Target, a bacterial DUF4376 domain-containing protein: MSHVWTVQALDYAVSSGGKTNVVGTVHWRATKTQGDDIVEVYGTVGLADPGDTFIEWAKVTQADAIAWAKAALGSDEVTRLEASLDAQLTEKITPTTGSGRPWAA

Starting minibinder: QSLDEITDEFLEKRAKKYGLSPDDFEEARDAMIKFFRNQGYDDEISEEEIPRLLQAMNYFFQYQYNNKIKPRQ

Backbone model:
């Protein structure tokens, strides 16, 4: 099973370093699914200055933004996040703990 | 163009500016290739994709430099 990353939003500076609409923050979400069971983690990551690698806002795709988020988080953090999804899904499928309010049943 | 070639060119352009020793260069190269290959990049990257990949490489390199390389310099 693979982890699915999506981008919920990009925050941008309207003008920065002579460029227009420069993305500075990615709001990301990652999920893992088995059957009807879905687990998720989400967060943000700040982006460094793109320098001469800048591409125009109108040409940015979700695939680009996902790649940027993963790159900016770094391999250790991406691995940790994905391992967390794995562990969360395992617990959801075969629970070892629970929570609830017996008086609400 | 291959991921290896793009990575080499990316890092060669930045080696002097960031003071990369030969060991730092190889470490960054290996990490970058491993990371982007795991993301699905292969040996046939189109001219259209290259600028998009370079921007992601910039973000990954800044992570590598600031967290792995710079502290040792």
């Amino acid at each position: 099973m693979s982890h699915v990353w999506t981008v919920q939003a990009l925050d941008y500076a309207v003008s920065s370093g002579g460029k227009t609409n420069v993305v500075g923050t990615v709001h990301w979400r990652a999920t893992k699914t088995q059957g009807d069971d879905i687990v998720e983690v989400y967060g943000t990551v700040g982006l460094a200055d793109p320098g001469d690698t800048f591409i125009e806002w109108a040409k940015v795709t979700q695939a680009d933004a996902i790649a940027w988020a993963k790159a900016a988080l770094g391999s250790d953090e991406v691995t940790r996040l994905e391992a967390s999804l794995d562990a969360q899904l395992t617990e959801k499928i075969t629970p070892t703990t629970g929570s609830g309010r017996p008086w609400a049943a | 163009q291959s991921l290896d070639e793009i990575t080499d060119e990316f890092l060669e352009k930045r080696a002097k500016k960031y003071g990369l020793s030969p060991d730092d260069f190889e470490e960054a190269r290996d990490a970058m290739i491993k990371f982007f290959r795991n993301q699905g990049y292969d040996d046939e990257i189109s001219e259209e994709e290259i600028p998009r990949l370079l921007q992601a490489m910039n973000y990954f390199f800044q992570y590598q430099y600031n967290n792995k390389i710079k502290p040792r310099q």

All structures and binding effects below are computed predictions, not measurements.

## Variant 1: N58E/F60V/Y63L

In binder helix 3, N58 hydrogen-bonded to the target's D49 backbone and touched T53, while F60 and Y63 lay against target A71 and G74. Predicted affinity fell far below that of the starting design, the first reference. No reliable complex emerged, leaving the mutations' separate effects unknown.

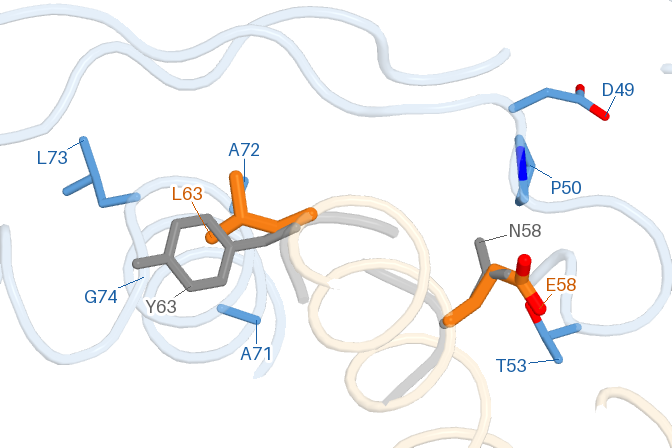
Y63L and N58E near target D49, T53 and G74, with old side chains gray, new ones orange and target residues blue. Dashes in these pictures mark polar contacts in a single prediction; the text goes by what most predictions agree on, which may be fewer bonds.

## Variant 2: F35Y/A56G/Y59F

F35, in helix 2, contacted target K70, A71 and S75. In helix 3, A56 touched target A67, and Y59 met L47, A48, W68 and A72. The modelled interaction became much weaker, with no dependable placement. Glycine may have loosened the helix, though either hydroxyl change could also matter.

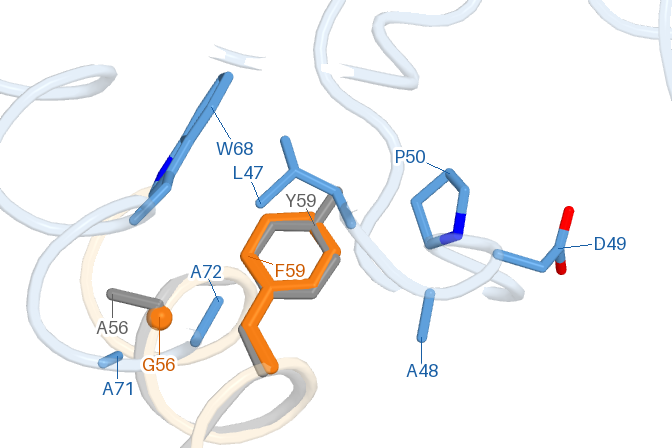
Y59F and A56G with target L47, A48, W68 and A72.

## Variant 3: P51A/R52D/Y63T

In helix 3, P51 grazed target I55 and Y63 touched G74, while R52 formed a salt bridge with target D64 and a hydrogen bond to the K59 backbone. This variant was expected to be a far weaker binder. Its position was uncertain, but repulsion between the new aspartate and target D64 could have contributed.

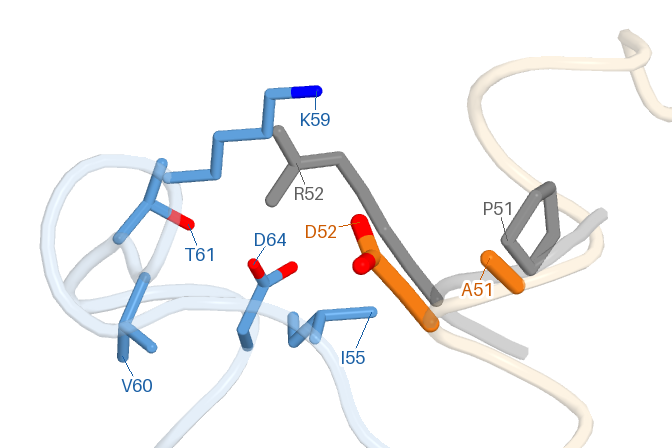
R52D and P51A with target I55, K59 and D64.

## Variant 4: A56P

A56 rested against A67 in a target helix. With proline there, the modelled interaction got stronger, and this became the reference. P56 reached both target A67 and W68, and binder L54 gained contact with target T53. Proline often disturbs helices, but here its compact ring probably filled the space beside the tryptophan better.

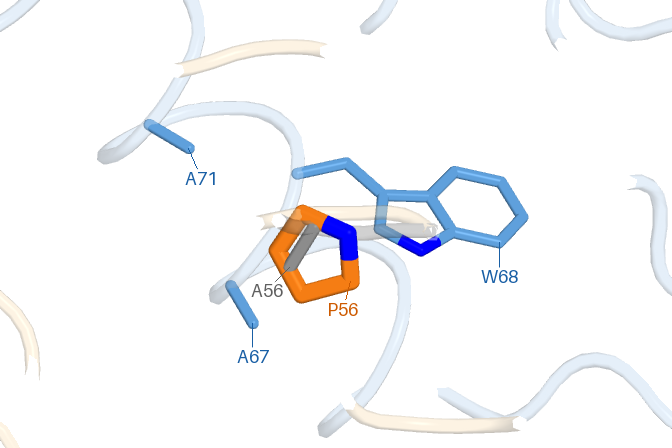
A56P with target A67, W68 and A71.

## Variant 5: Q39T/P56S/N58I

Q39, in helix 2, hydrogen-bonded to target K70. P56 lay against target A67 and W68, and N58 bonded to the D49 backbone. Predicted affinity was much lower. T39 had no lasting contact, S56 only skimmed the target, and I58 kept target T53 but lost the hydrogen bond. Binder R14 also lost its salt bridge to target D52. These losses probably added up.

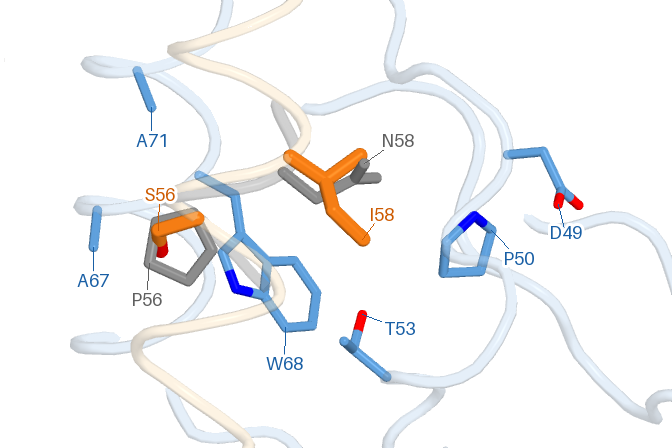
N58I and P56S with target D49, T53, A67 and W68.

## Variant 6: F60R

F60 covered target A71. The arginine variant was predicted to bind far more weakly. R60 only brushed target A71, G74 and S75; binder F35 and Q39 lost their hold on K70, and binder Y59 lost A72. A flexible, charged chain seems a poor cover for this nonpolar spot, and may have unseated its neighbours.

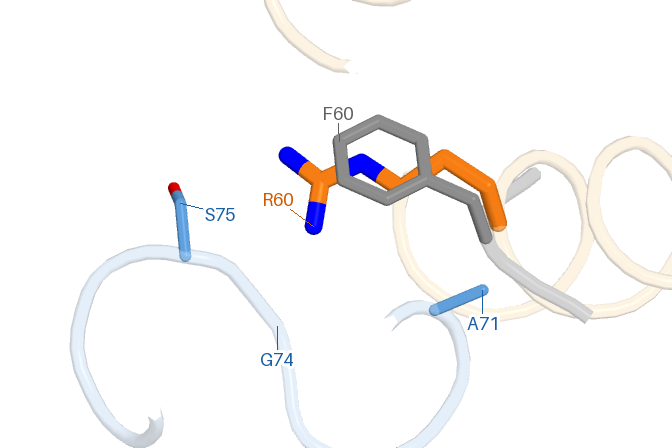
F60R with target A71, G74 and S75.

## Variant 7: P56A/N58S

P56 contacted target A67 and W68, while N58 met the target loop at D49 and T53. The modelled interaction weakened. A56 retained only A67, and S58 made glancing loop contacts without the hydrogen bond. Both smaller side chains probably fitted less closely, although binder Q55 regained a bond to the target's I55 backbone.

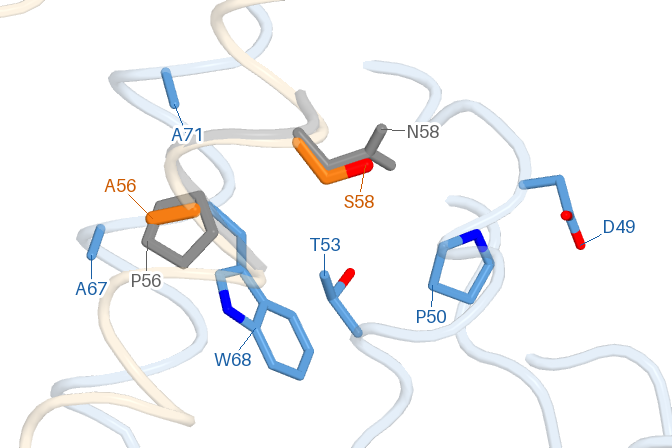
P56A and N58S with target D49, T53, A67 and W68.

## Variant 8: T7I/P51I/P56A

T7, in helix 1, had no consistent target contact; P51 grazed target I55, and P56 met A67 and W68. Predicted affinity dropped steeply. I7 and I51 added no contacts, and A56 only skimmed target W68 and A71. Looser packing at 56 may have contributed, but hardly explains so large a drop.

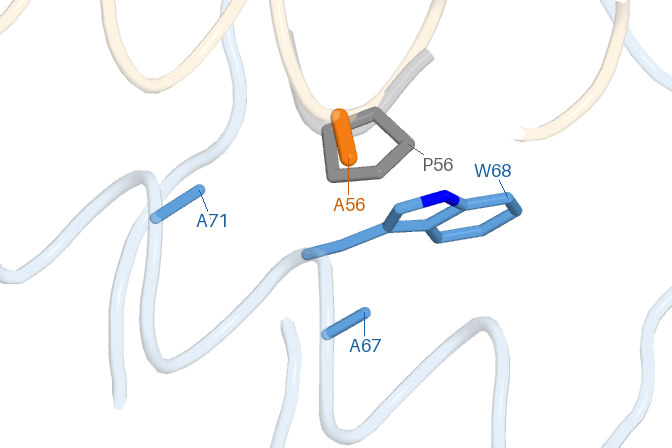
P56A with target A67, W68 and A71.

## Variant 9: R14E/P51W/P56F

R14, in helix 1, paired with target D52, while P51 lay near target I55 and P56 against A67 and W68. A much weaker binder was predicted, without a trustworthy binding geometry. Repulsion from D52 and crowding by the large rings were both plausible.

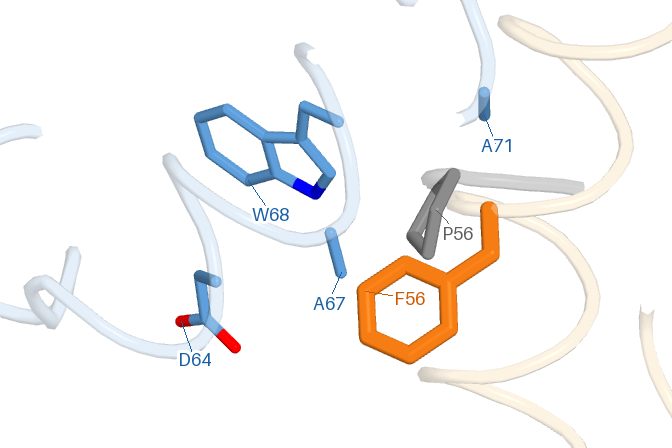
P56F with target D64, A67, W68 and A71.

## Variant 10: F35R/R52E

F35 lay across target K70, A71 and S75, and R52 bonded to K59 and D64. The modelled interaction was far weaker, and the binder could not be placed reliably. Each new charge may have faced a like one: arginine near target K70, glutamate near D64.

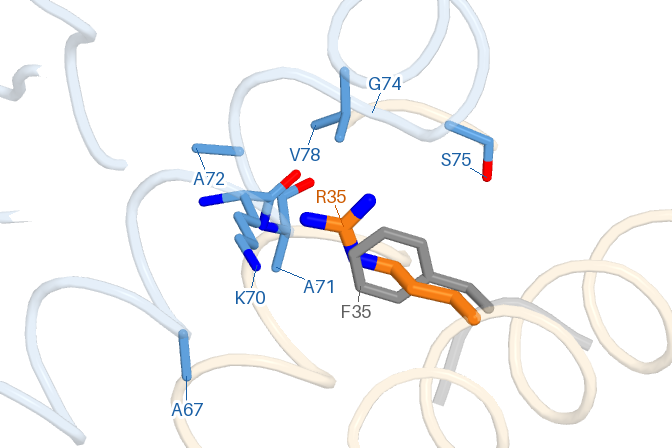
F35R, with the variant laid onto the earlier design's pose, beside target K70, A71 and S75.

## Variant 11: R52T

R52 held the target's K59 backbone and D64 side chain. Predicted affinity was essentially unchanged, and the reference was kept. T52 only grazed D64, while binder L54 and Y59 lost target T53 and A48, respectively. The salt bridge thus seemed dispensable, perhaps because water competes for such pairs.

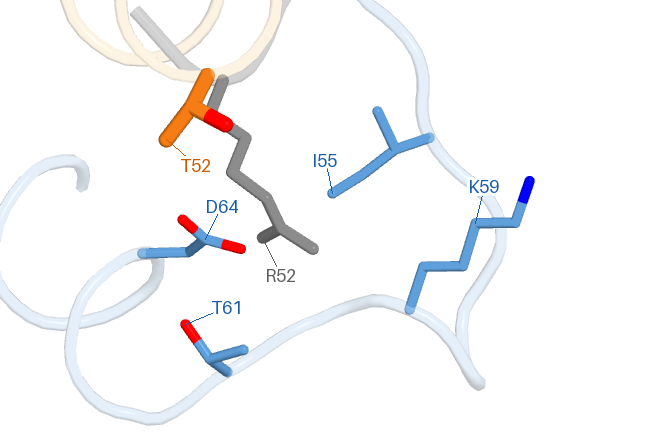
R52T with target K59 and D64.

## Variant 12: F35I/Q39T/Y63D

F35 and Q39 both engaged target K70, and Y63 rested on target L73 and G74. The variant was predicted to bind much more weakly. With no credible complex to inspect, losing both rings and the hydrogen bond to K70 remained only a possible cause.

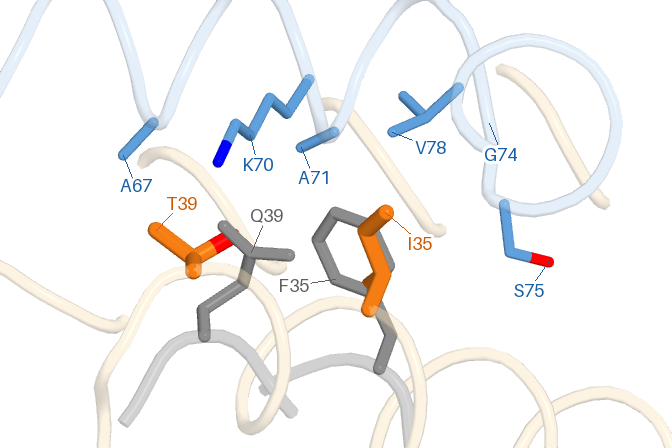
F35I and Q39T with target K70, A71 and S75.

## Variant 13: I45F/Q62L/Y63N

I45, in a binder loop, made no regular target contact. In helix 3, Q62 touched target A48, and Y63 lay on L73 and G74. Predicted affinity was higher, and all three mutations entered the reference. N63 hydrogen-bonded to the backbone of target A72 and L73, while F45 stayed clear and L62 only brushed A48. Binder Q55 regained its bond to target I55, and N58 lost its bond to D49. Asparagine's amide may suit the exposed backbone where the target helix breaks, though its effect was not isolated.

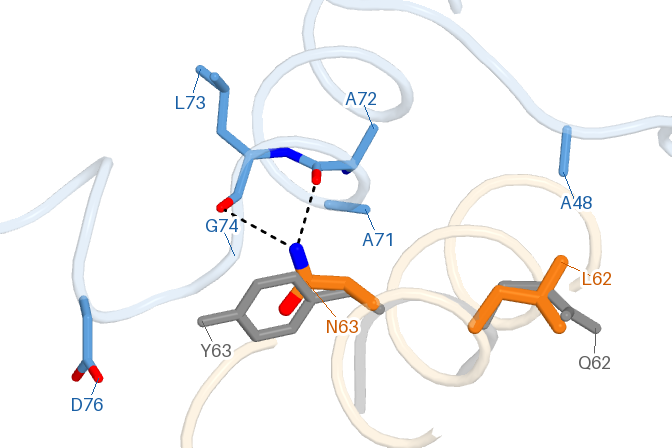
Y63N and Q62L with target A48, A72 and L73.

## Variant 14: D4E/P51Y

D4, in helix 1, had no persistent target contact, and P51 just reached target I55. This variant was predicted to bind more tightly and became the reference. Y51 hydrogen-bonded to the backbone of target F54, while E4 remained off the interface. Tyrosine's reach to that loop was the likelier cause, but neither mutation was tested alone.

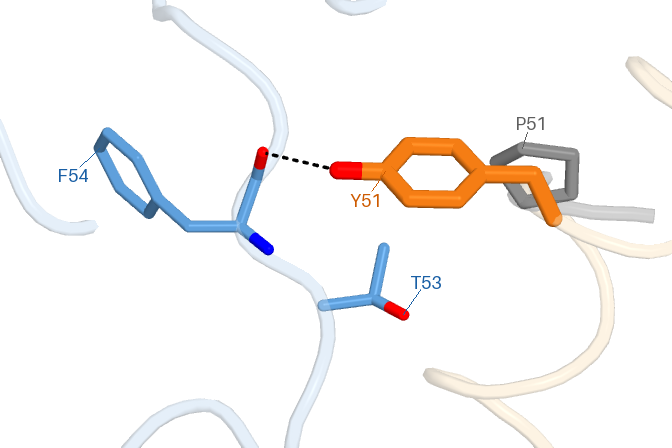
P51Y with target T53 and F54.

## Variant 15: F35W

F35 sat against target K70, A71 and S75. The modelled interaction stayed about as strong, so the reference stood. W35 kept K70 and S75 and exchanged A71 for V78, suggesting that this surface accepts either aromatic ring.

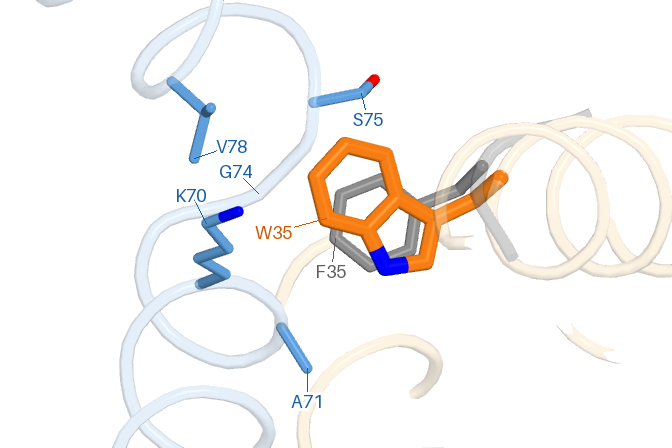
F35W with target K70, A71, S75 and V78.

## Variant 16: Y59M

Y59 spanned the target's loop residues L47 and A48 and helix residues W68, A71 and A72. Methionine lowered predicted affinity sharply. M59 kept L47, A71 and A72 but lost A48 and W68. Its slender chain probably could not fill the site as the broad ring had.

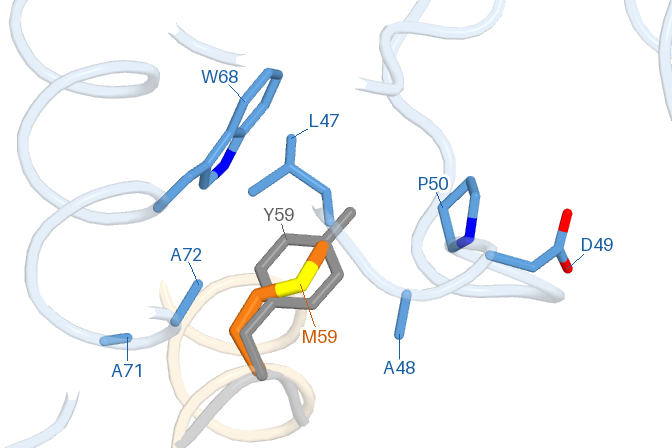
Y59M with target L47, A48, W68, A71 and A72.

## Variant 17: Y51Q/Y59M/N63L

Y51 bonded to the target's F54 backbone and N63 to that of A72 and L73, while Y59 bridged the target loop and helix. The variant was expected to be a much weaker binder. Q51 lost steady contact, L63 touched A72 without hydrogen bonds, and binder K68 lost its salt bridge to target D76. M59 kept L47, A48 and W68 but missed A71 and A72, again suggesting that methionine covers only part of the site.

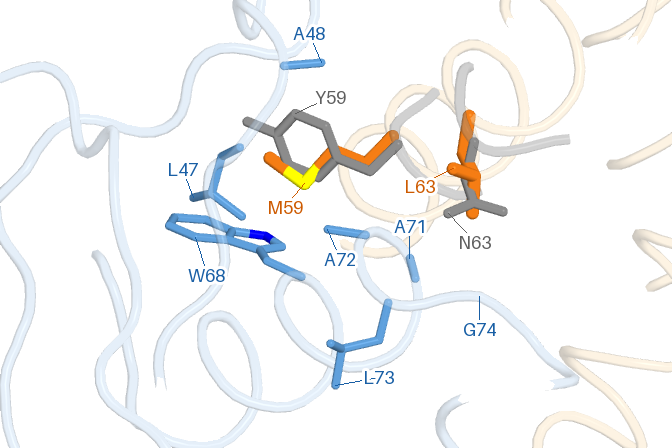
Y59M and N63L with target L47, A48, W68 and A72.

## Final design

Variant 14, carrying D4E/I45F/P51Y/A56P/Q62L/Y63N, was the best overall, with a confidently modelled interface and far higher predicted affinity than the start.

Final sequence: QSLEEITDEFLEKRAKKYGLSPDDFEEARDAMIKFFRNQGYDDEFSEEEIYRLLQPMNYFFLNQYNNKIKPRQ

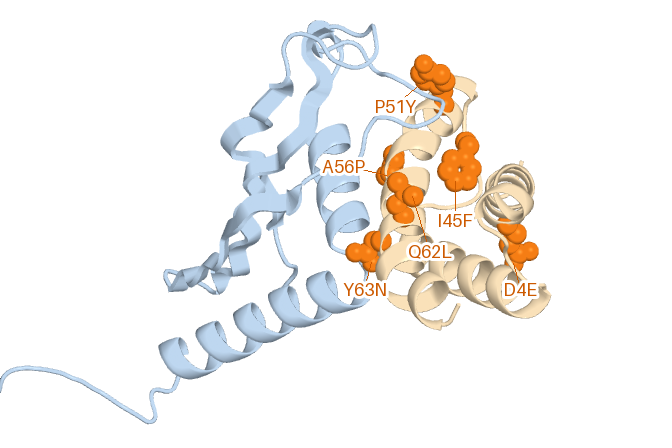
The final complex, with the target pale blue, the binder pale orange and side chains differing from the start as orange spheres.

The predictions favored a nonpolar centre on binder helix 3: compact P56 against target A67 and W68, a broad Y59 ring between the L47 loop and the W68 helix, and F60 over A71. From helix 2, either phenylalanine or tryptophan at 35 suited target K70 and S75, beside Q39's hydrogen bond to K70. At the edges, Y51 and N63 bonded to target backbone, though both arrived with other mutations. Position 52 tolerated threonine in place of its salt bridge.

The predictions argued most directly against methionine at 59 and arginine at 60. Acidic residues at 52 and small replacements for P56 also fared poorly, but those comparisons involved several mutations at once.